The target is a DUF5519 family protein from Alphaproteobacteria, with the sequence: MMTDQARSTLPREAKGPFAPPPILGGPAQVVADAIAAWPEVKATTHWHLNDQTRVDGIDFYVGPDELGHIHLDGTIHLATTLELGAEMAAEGLGKPFPWARGWTMASVNRLGPDVAVSLFRRNYDRLRPAAH

The starting design is a 94-residue helical minibinder: MEKELLEALSKYLEYKNSKEKDDAELEDLAWEAKMAAKYAYRELKDHPKAPLIKELYEFVEKAMQKYPLSTLIKDPEFMKEFDKKAEEVLKAFQ

Predicted starting complex, target first:
Amino acid sequence: MMTDQARSTLPREAKGPFAPPPILGGPAQVVADAIAAWPEVKATTHWHLNDQTRVDGIDFYVGPDELGHIHLDGTIHLATTLELGAEMAAEGLGKPFPWARGWTMASVNRLGPDVAVSLFRRNYDRLRPAAH
Amino acid sequence: MEKELLEALSKYLEYKNSKEKDDAELEDLAWEAKMAAKYAYRELKDHPKAPLIKELYEFVEKAMQKYPLSTLIKDPEFMKEFDKKAEEVLKAFQ
């Protein structure tokens, strides 16, 4: 069963409605603020996996594509490719996310805000190569 | 699923009971166990013992919304309750 593929390909409606993102506080808020300032990024509420009435963080989109999300608990899930995720894992900055193929998991609290922003930036650059 | 959850919990408990522990590794194993529980619950929610899985990951999530896990693993009260819930899940699914 490709449960991770089914999860990662769900349309936004199945992930809950668009809503203003919550305030995270602390280092996670520094990361969220930096990402939200990037061109074409939309931030919206990330609803809890097992209870879509509960706020669980912030989803970030680059146009129609999910960039990743930050949970209230500081967990990061990046919508990377297998190749980009493997690079991050080799650098010791993230781990393959077992429940969504190609995705990478990391932690704001382990990395600190600057490194966490850099991980999001690498995926952002993949999704939105420099426009000229 | 159930197999990945039981493996994650067992790995955590074996490491936690070892003589020399690195705090970063303990934190990683606890974090991975919580994530395994969260995803296992999605697939096991109709199982009679699924509430134990839910109680485990929700306990950790609520605590992590207040403090980093690196802080929580140094708190004896948090660790006592986390270990208790982890063992309850392992026992229930054997």
């Amino acid at each position: 069963m490709m449960t991770d593929q089914a999860r990662s390909t769900l349309p936004r409606e199945a992930k809950g409605p668009f809503a203003p993102p919550p305030i995270l506080g602390g280092p996670a808020q520094v990361v969220a603020d930096a990402i939200a300032a990037w061109p074409e990024v939309k931030a919206t509420t990330h609803w809890h996996l097992n209870d879509q009435t509960r706020v669980d963080g912030i989803d970030f989109y680059v146009g129609p594509d999910e960039l990743g999300h930050i949970h209230l608990d500081g967990t990061i899930h990046l919508a990377t490719t297998l190749e980009l995720g493997a690079e991050m894992a080799a650098e010791g900055l993230g781990k393959p996310f077992p429940w969504a193929r190609g995705w990478t998991m990391a932690s704001v609290n382990r990395l600190g805000p600057d490194v966490a922003v850099s991980l999001f930036r690498r995926n952002y650059d993949r999704l939105r190569p420099a426009a000229h | 699923m159930e197999k990945e959850l039981l493996e994650a919990l067992s790995k955590y408990l074996e490491y936690k009971n070892s003589k020399e522990k690195d705090d970063a590794e303990l934190e990683d194993l606890a974090w991975e166990a919580k994530m395994a529980a969260k995803y296992a619950y999605r697939e096991l929610k109709d199982h009679p013992k699924a509430p134990l899985i839910k109680e485990l990951y929700e306990f950790v999530e609520k605590a992590m919304q207040k403090y980093p896990l690196s802080t929580l693993i140094k708190d004896p009260e948090f660790m006592k309750e986390f270990d208790k819930k982890a063992e309850e899940v392992l026992k229930a699914f054997q």

The target site spans strands and loops. It offers nonpolar surface at Leu49, Phe97, Trp99 and Met105, polar groups at His48, Asn50, Thr75 and His77, positive charges at Arg54, Lys95 and Arg110, and negative charges at Asp56 and Asp73. The binder meets it mainly with its second and third helices. All structures and binding changes here come from a computational model, and none is measured.

What happens when the binder's third helix takes the edit Gln65→Glu?

Prediction: Computed binding goes down. Gln65 rests against the target's Leu72, whereas Glu65 finds no lasting partner, and the binder's Met35 also loses touch with target Phe97. A charged side chain may be less suited to lying beside leucine than a neutral amide is. The starting design stays.

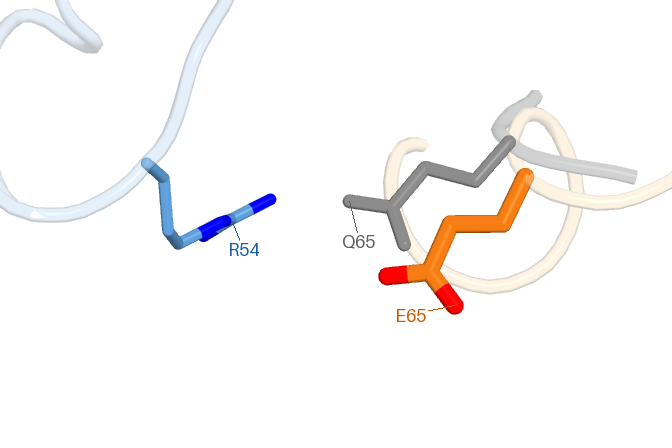
Gln65→Glu near target Arg54, with the old binder laid onto the new pose, the old side chain gray, the new one orange and the target blue. These views use one predicted model apiece and draw its polar contacts as dashes; the description keeps to bonds found in a majority of the models.

Does Glu43→Asp, in the binder's second helix, make a difference?

Prediction: Computed binding holds about level. The edit shortens the side chain and keeps its charge, and neither version has a steady hold on the target. The candidate is set aside.

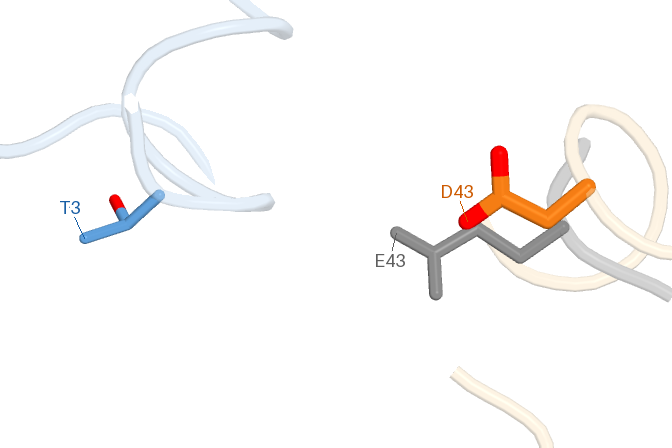
Glu43→Asp, shown with the target's Thr3.

How does the complex respond to Met35→Glu, in the middle of the same helix?

Prediction: The edit is predicted to stabilize the complex greatly. Met35 lies against the target's Phe97 and Trp99. Glu35 still touches Trp99, and also reaches target Met105 and hydrogen-bonds to target His77. Elsewhere, binder Glu27 gains a salt bridge to target Arg110, and binder Trp31 adds contacts with target Lys95 and Ser107.

A plausible reading is that glutamate's carbons preserve some packing while its carboxylate pairs with the histidine, outweighing the like charge of the target's nearby Asp73. This candidate becomes the best design so far, and Glu35 is carried forward.

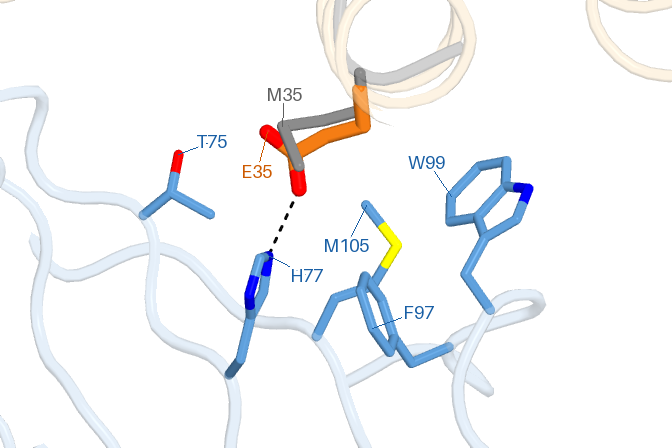
Met35→Glu among the target's Thr75, His77, Phe97, Trp99 and Met105.

What does reversing a charge in a binder loop, Lys19→Glu, do?

Prediction: Stability is predicted to stay about the same. Neither residue engages the target, which probably explains why the sign of the charge matters little. Lys19 stays.

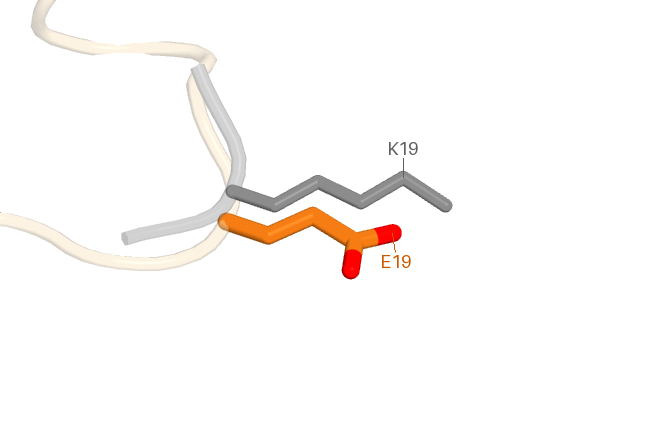
Lys19→Glu, with no target residue close enough to draw.

What about Glu87→Lys, in the binder's fifth helix?

Prediction: Computed binding is essentially unchanged. This position also lies away from the interface with either side chain, and the edit is not kept.

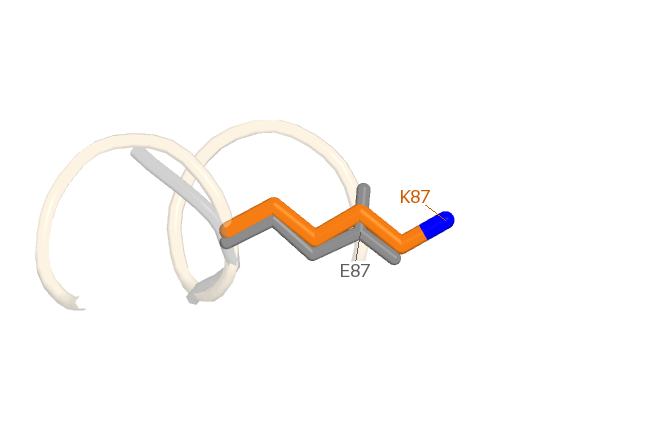
Glu87→Lys, with no target residue within drawing range.

How does a candidate with Lys38→Asn in the second helix fare?

Prediction: Computed binding goes down sharply. Lys38 stretches along the target's His48 and Leu49, forms a salt bridge with its Asp56 and shares a backbone hydrogen bond with its Asn50. Asn38 keeps that bond and adds another to Asn50, but gives up the packing and the salt bridge. A short neutral amide apparently cannot replace lysine's reach and charge, and Lys38 remains.

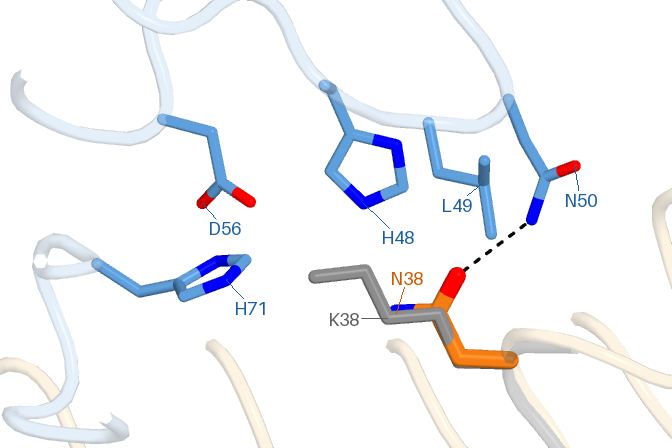
Lys38→Asn beside the target's His48, Leu49, Asn50 and Asp56.

What follows from making Arg42→Gln, Glu43→Asp and Gln65→Glu together?

Prediction: The trio is predicted to destabilize the complex substantially. Gln42 keeps arginine's contact with target Leu49 and hydrogen-bonds to target Arg7, with which Asp43 forms a salt bridge. However, Glu65 lets go of target Leu72 and Asp73, and the binder's Glu27 and Asp28 lose salt bridges to target Arg110 and Lys95, respectively.

New contacts can thus come with losses elsewhere. Gln65→Glu, unfavorable alone, may contribute, but the shares cannot be separated. The candidate is dropped.

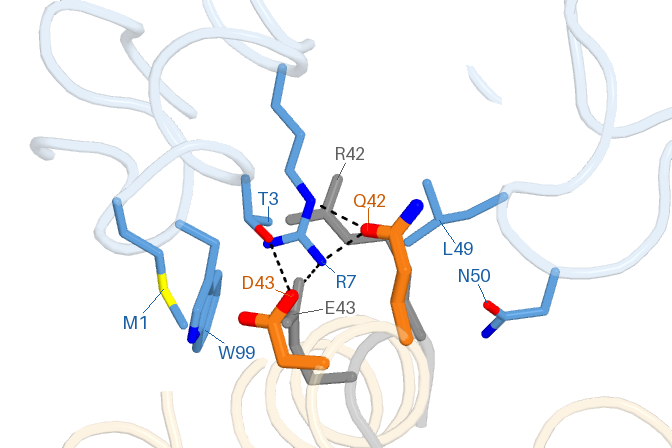
Arg42→Gln and Glu43→Asp with the target's Arg7, Leu49, Asn50 and Trp99.

Where do Ala24→Val, Lys38→Ile and Gln65→Glu leave the design?

Prediction: Computed binding falls far below that of the best design so far. Val24, like alanine, only grazes target Arg110. Ile38 retains the target's Leu49 and Asn50 as partners but loses His48 and Asp56, and Glu65 again makes no steady contact. The missing salt bridge echoes the Asn38 candidate, though it is only one possible cause here. None of these edits is kept.

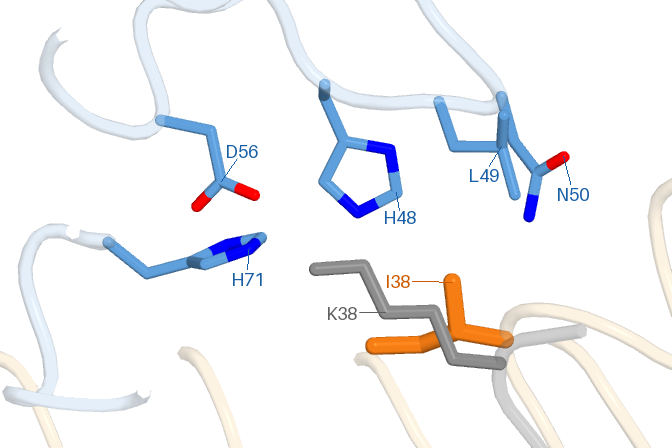
Lys38→Ile beside the target's His48, Leu49, Asn50 and Asp56.

What is the combined effect of Arg42→Lys, Tyr57→Arg and Glu58→Ile?

Prediction: A large destabilization is expected. Beforehand, Arg42 touches target Leu49, while in the third helix Tyr57 lies against target His48 and hydrogen-bonds to target Asn50, and Glu58 pairs with target Arg54. The edited binder cannot be placed reliably, so its contacts are unknown. Removing an aromatic ring and an acid together may undermine this side of the interface. All three original residues stay.

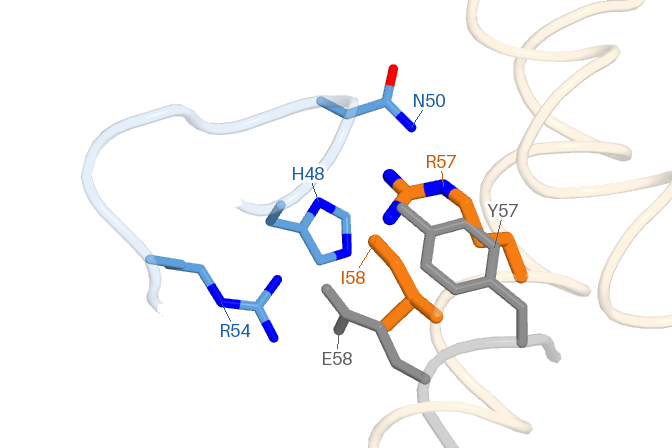
Tyr57→Arg and Glu58→Ile with the target's His48, Asn50 and Arg54.

How does the set Asn17→Asp, Ala24→Glu and Glu43→Asp compare?

Prediction: Computed binding goes up. The contacts do not explain why: position 17, in the first helix, and position 43 have no steady target partner before or after, and position 24, in the second helix, only brushes target Arg110 either way. Extra negative charge might suit the target's basic residues from a distance, but no single edit can take the credit. All three are carried forward in the new best design so far.

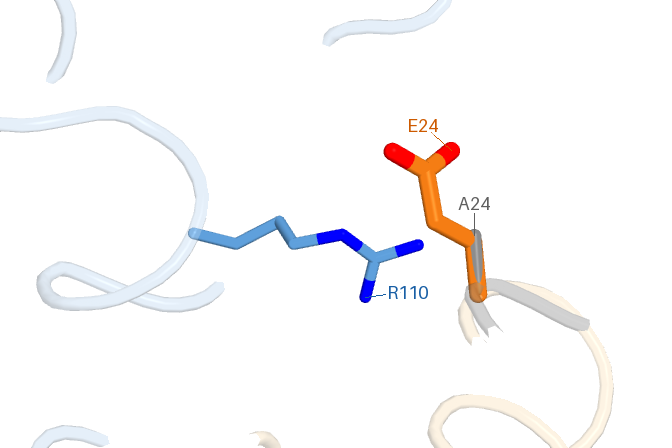
Ala24→Glu, shown with the target's Arg110.

What happens when this design takes Lys38→Glu?

Prediction: The reversal is predicted to destabilize the complex severely. Of lysine's contacts, only the backbone hydrogen bond with target Asn50 survives, and binder Trp31 also loses its hydrogen bond to target Thr75. Glutamate cannot form the salt bridge to target Asp56 and may be repelled by it. Lys38 is retained.

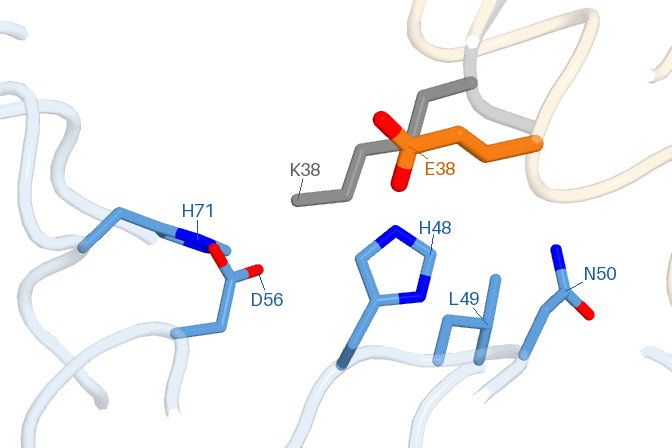
Lys38→Glu beside the target's His48, Leu49, Asn50 and Asp56.

What comes of combining Glu24→Pro, Glu35→Lys and Lys45→Ile?

Prediction: Computed binding drops steeply, and no trustworthy arrangement of the complex emerges. Before the edits, Glu24 and the loop residue Lys45 merely skim target Arg110 and Asn50, respectively, while Glu35 bonds to target His77. Reversing that last charge is a reasonable suspect, but proline can also disturb a helix, so the cause stays open. The candidate is discarded.

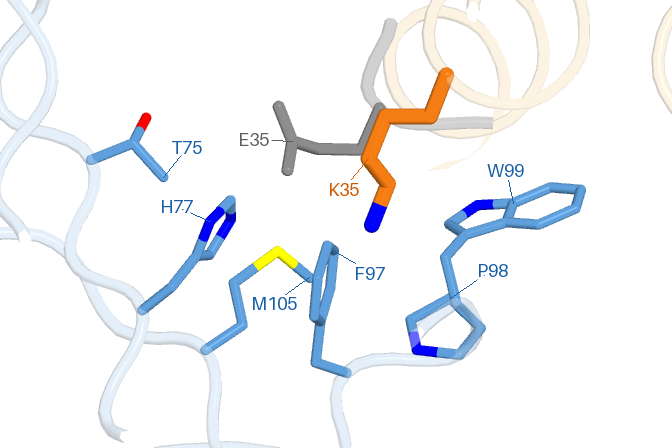
Glu35→Lys among the target's Thr75, His77, Phe97, Trp99 and Met105.

Which way, if any, does Met64→His in the third helix move binding?

Prediction: Computed binding goes down. Met64 leans on target Asp73, and His64 keeps that contact while adding a hydrogen bond to it. Meanwhile, binder Pro68 parts from target Asn109. The new bond may not repay that loss or the cost of stripping water from two polar groups. Met64 stays.

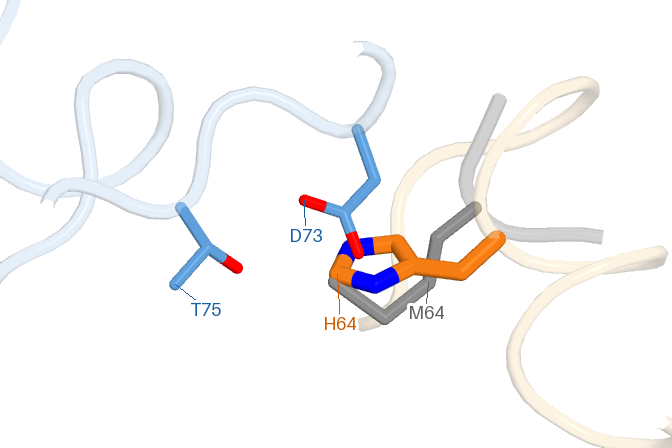
Met64→His next to the target's Asp73 and Thr75.

How does a candidate carrying Glu35→Met, Ala36→Val and Asp43→Glu do?

Prediction: These edits are expected to destabilize the complex greatly. Met35 touches target Thr75 in place of glutamate's partners His77, Trp99 and Met105. Val36 meets target Trp99 as alanine does, and position 43 stays unengaged. Binder Asp28 also loses its salt bridge to target Lys95. The result fits the earlier preference for Glu35, although the other edits may contribute. None is adopted.

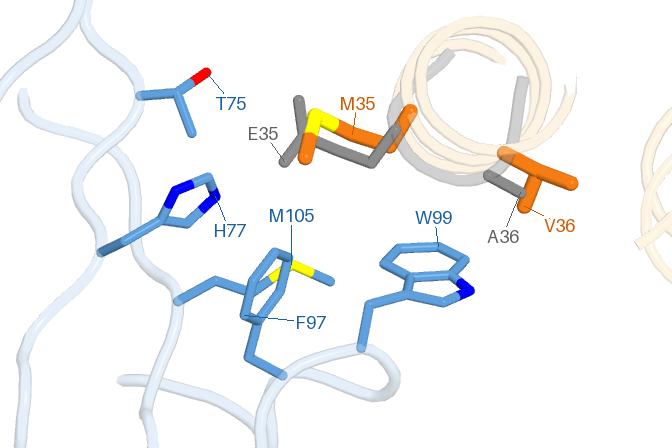
Glu35→Met and Ala36→Val with the target's Thr75, His77, Trp99 and Met105.

What does Glu35→Gly do on its own?

Prediction: Computed binding goes down by a wide margin. With no side chain, Gly35 scarcely reaches target Trp99 and loses target His77 and Met105. Binder Trp31 also gives up its hydrogen bond to target Thr75. The missing side chain probably accounts for much of this, and glycine may loosen the helix as well. Glu35 is kept.

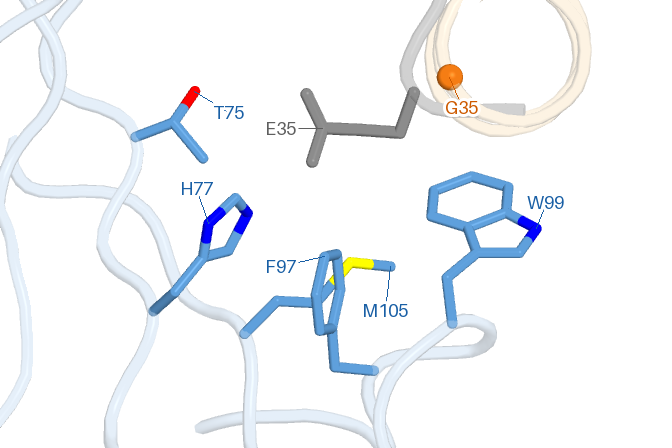
Glu35→Gly among the target's Thr75, His77, Phe97, Trp99 and Met105.

What results from Lys34→Gly, Glu35→Gln and Glu58→Gln together?

Prediction: The modelled complex is strongly destabilized. Gly34 loses lysine's salt bridge to target Asp73, and Gln58 has only a glancing contact with target Arg54 in place of a salt bridge. Gln35 still hydrogen-bonds to target His77 and touches Trp99, though no longer Met105. That hydrogen bond is evidently not enough here, but with three charges removed at once, the value of each is unresolved. The edits are not kept.

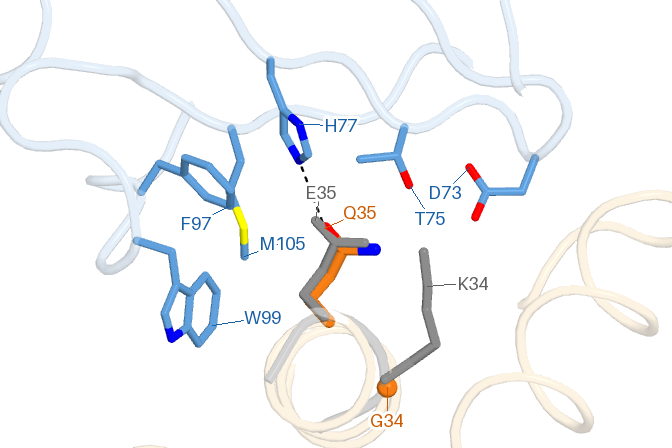
Glu35→Gln and Lys34→Gly with the target's Asp73, His77, Trp99 and Met105.

The best design overall carries Asn17→Asp, Ala24→Glu, Met35→Glu and Glu43→Asp. Its interface is confidently modelled, and its computed binding is far above the starting design's. Its sequence is: MEKELLEALSKYLEYKDSKEKDDEELEDLAWEAKEAAKYAYRDLKDHPKAPLIKELYEFVEKAMQKYPLSTLIKDPEFMKEFDKKAEEVLKAFQ

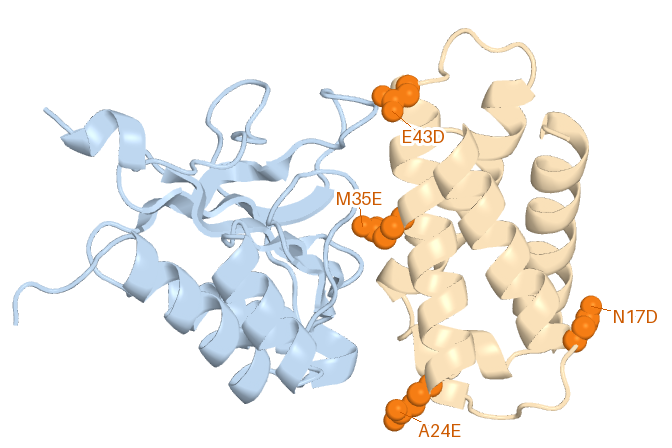
The whole final complex, with the target pale blue, the binder pale orange and the side chains that differ from the start as orange spheres.

For this target, the predictions favor a second helix with glutamate at position 35, bonding to target His77 while lying against Trp99 and Met105, and a long, positive lysine at 38, running past target His48 and Leu49 to Asp56. Single edits support these two most strongly. They also favor methionine over histidine at binder position 64, and neutral glutamine over glutamate at 65.

Other modelled contacts are not tested individually. The binder's aromatic Trp31 covers the target's strands around Thr75 and Met105, its Tyr39 meets target Phe97 and Trp99, and its Tyr57 meets target His48 and Asn50. Around them, charges are matched: binder acids at 27, 28 and 32 face target Lys95 and Arg110, those at 58 and 61 face target Arg54, and binder Lys34 faces target Asp73.

The predictions argue against shortening Lys38 or reversing its charge, replacing Glu35, and trading existing packing or salt bridges for an extra hydrogen bond. Lone charge reversals away from the interface are expected to change little.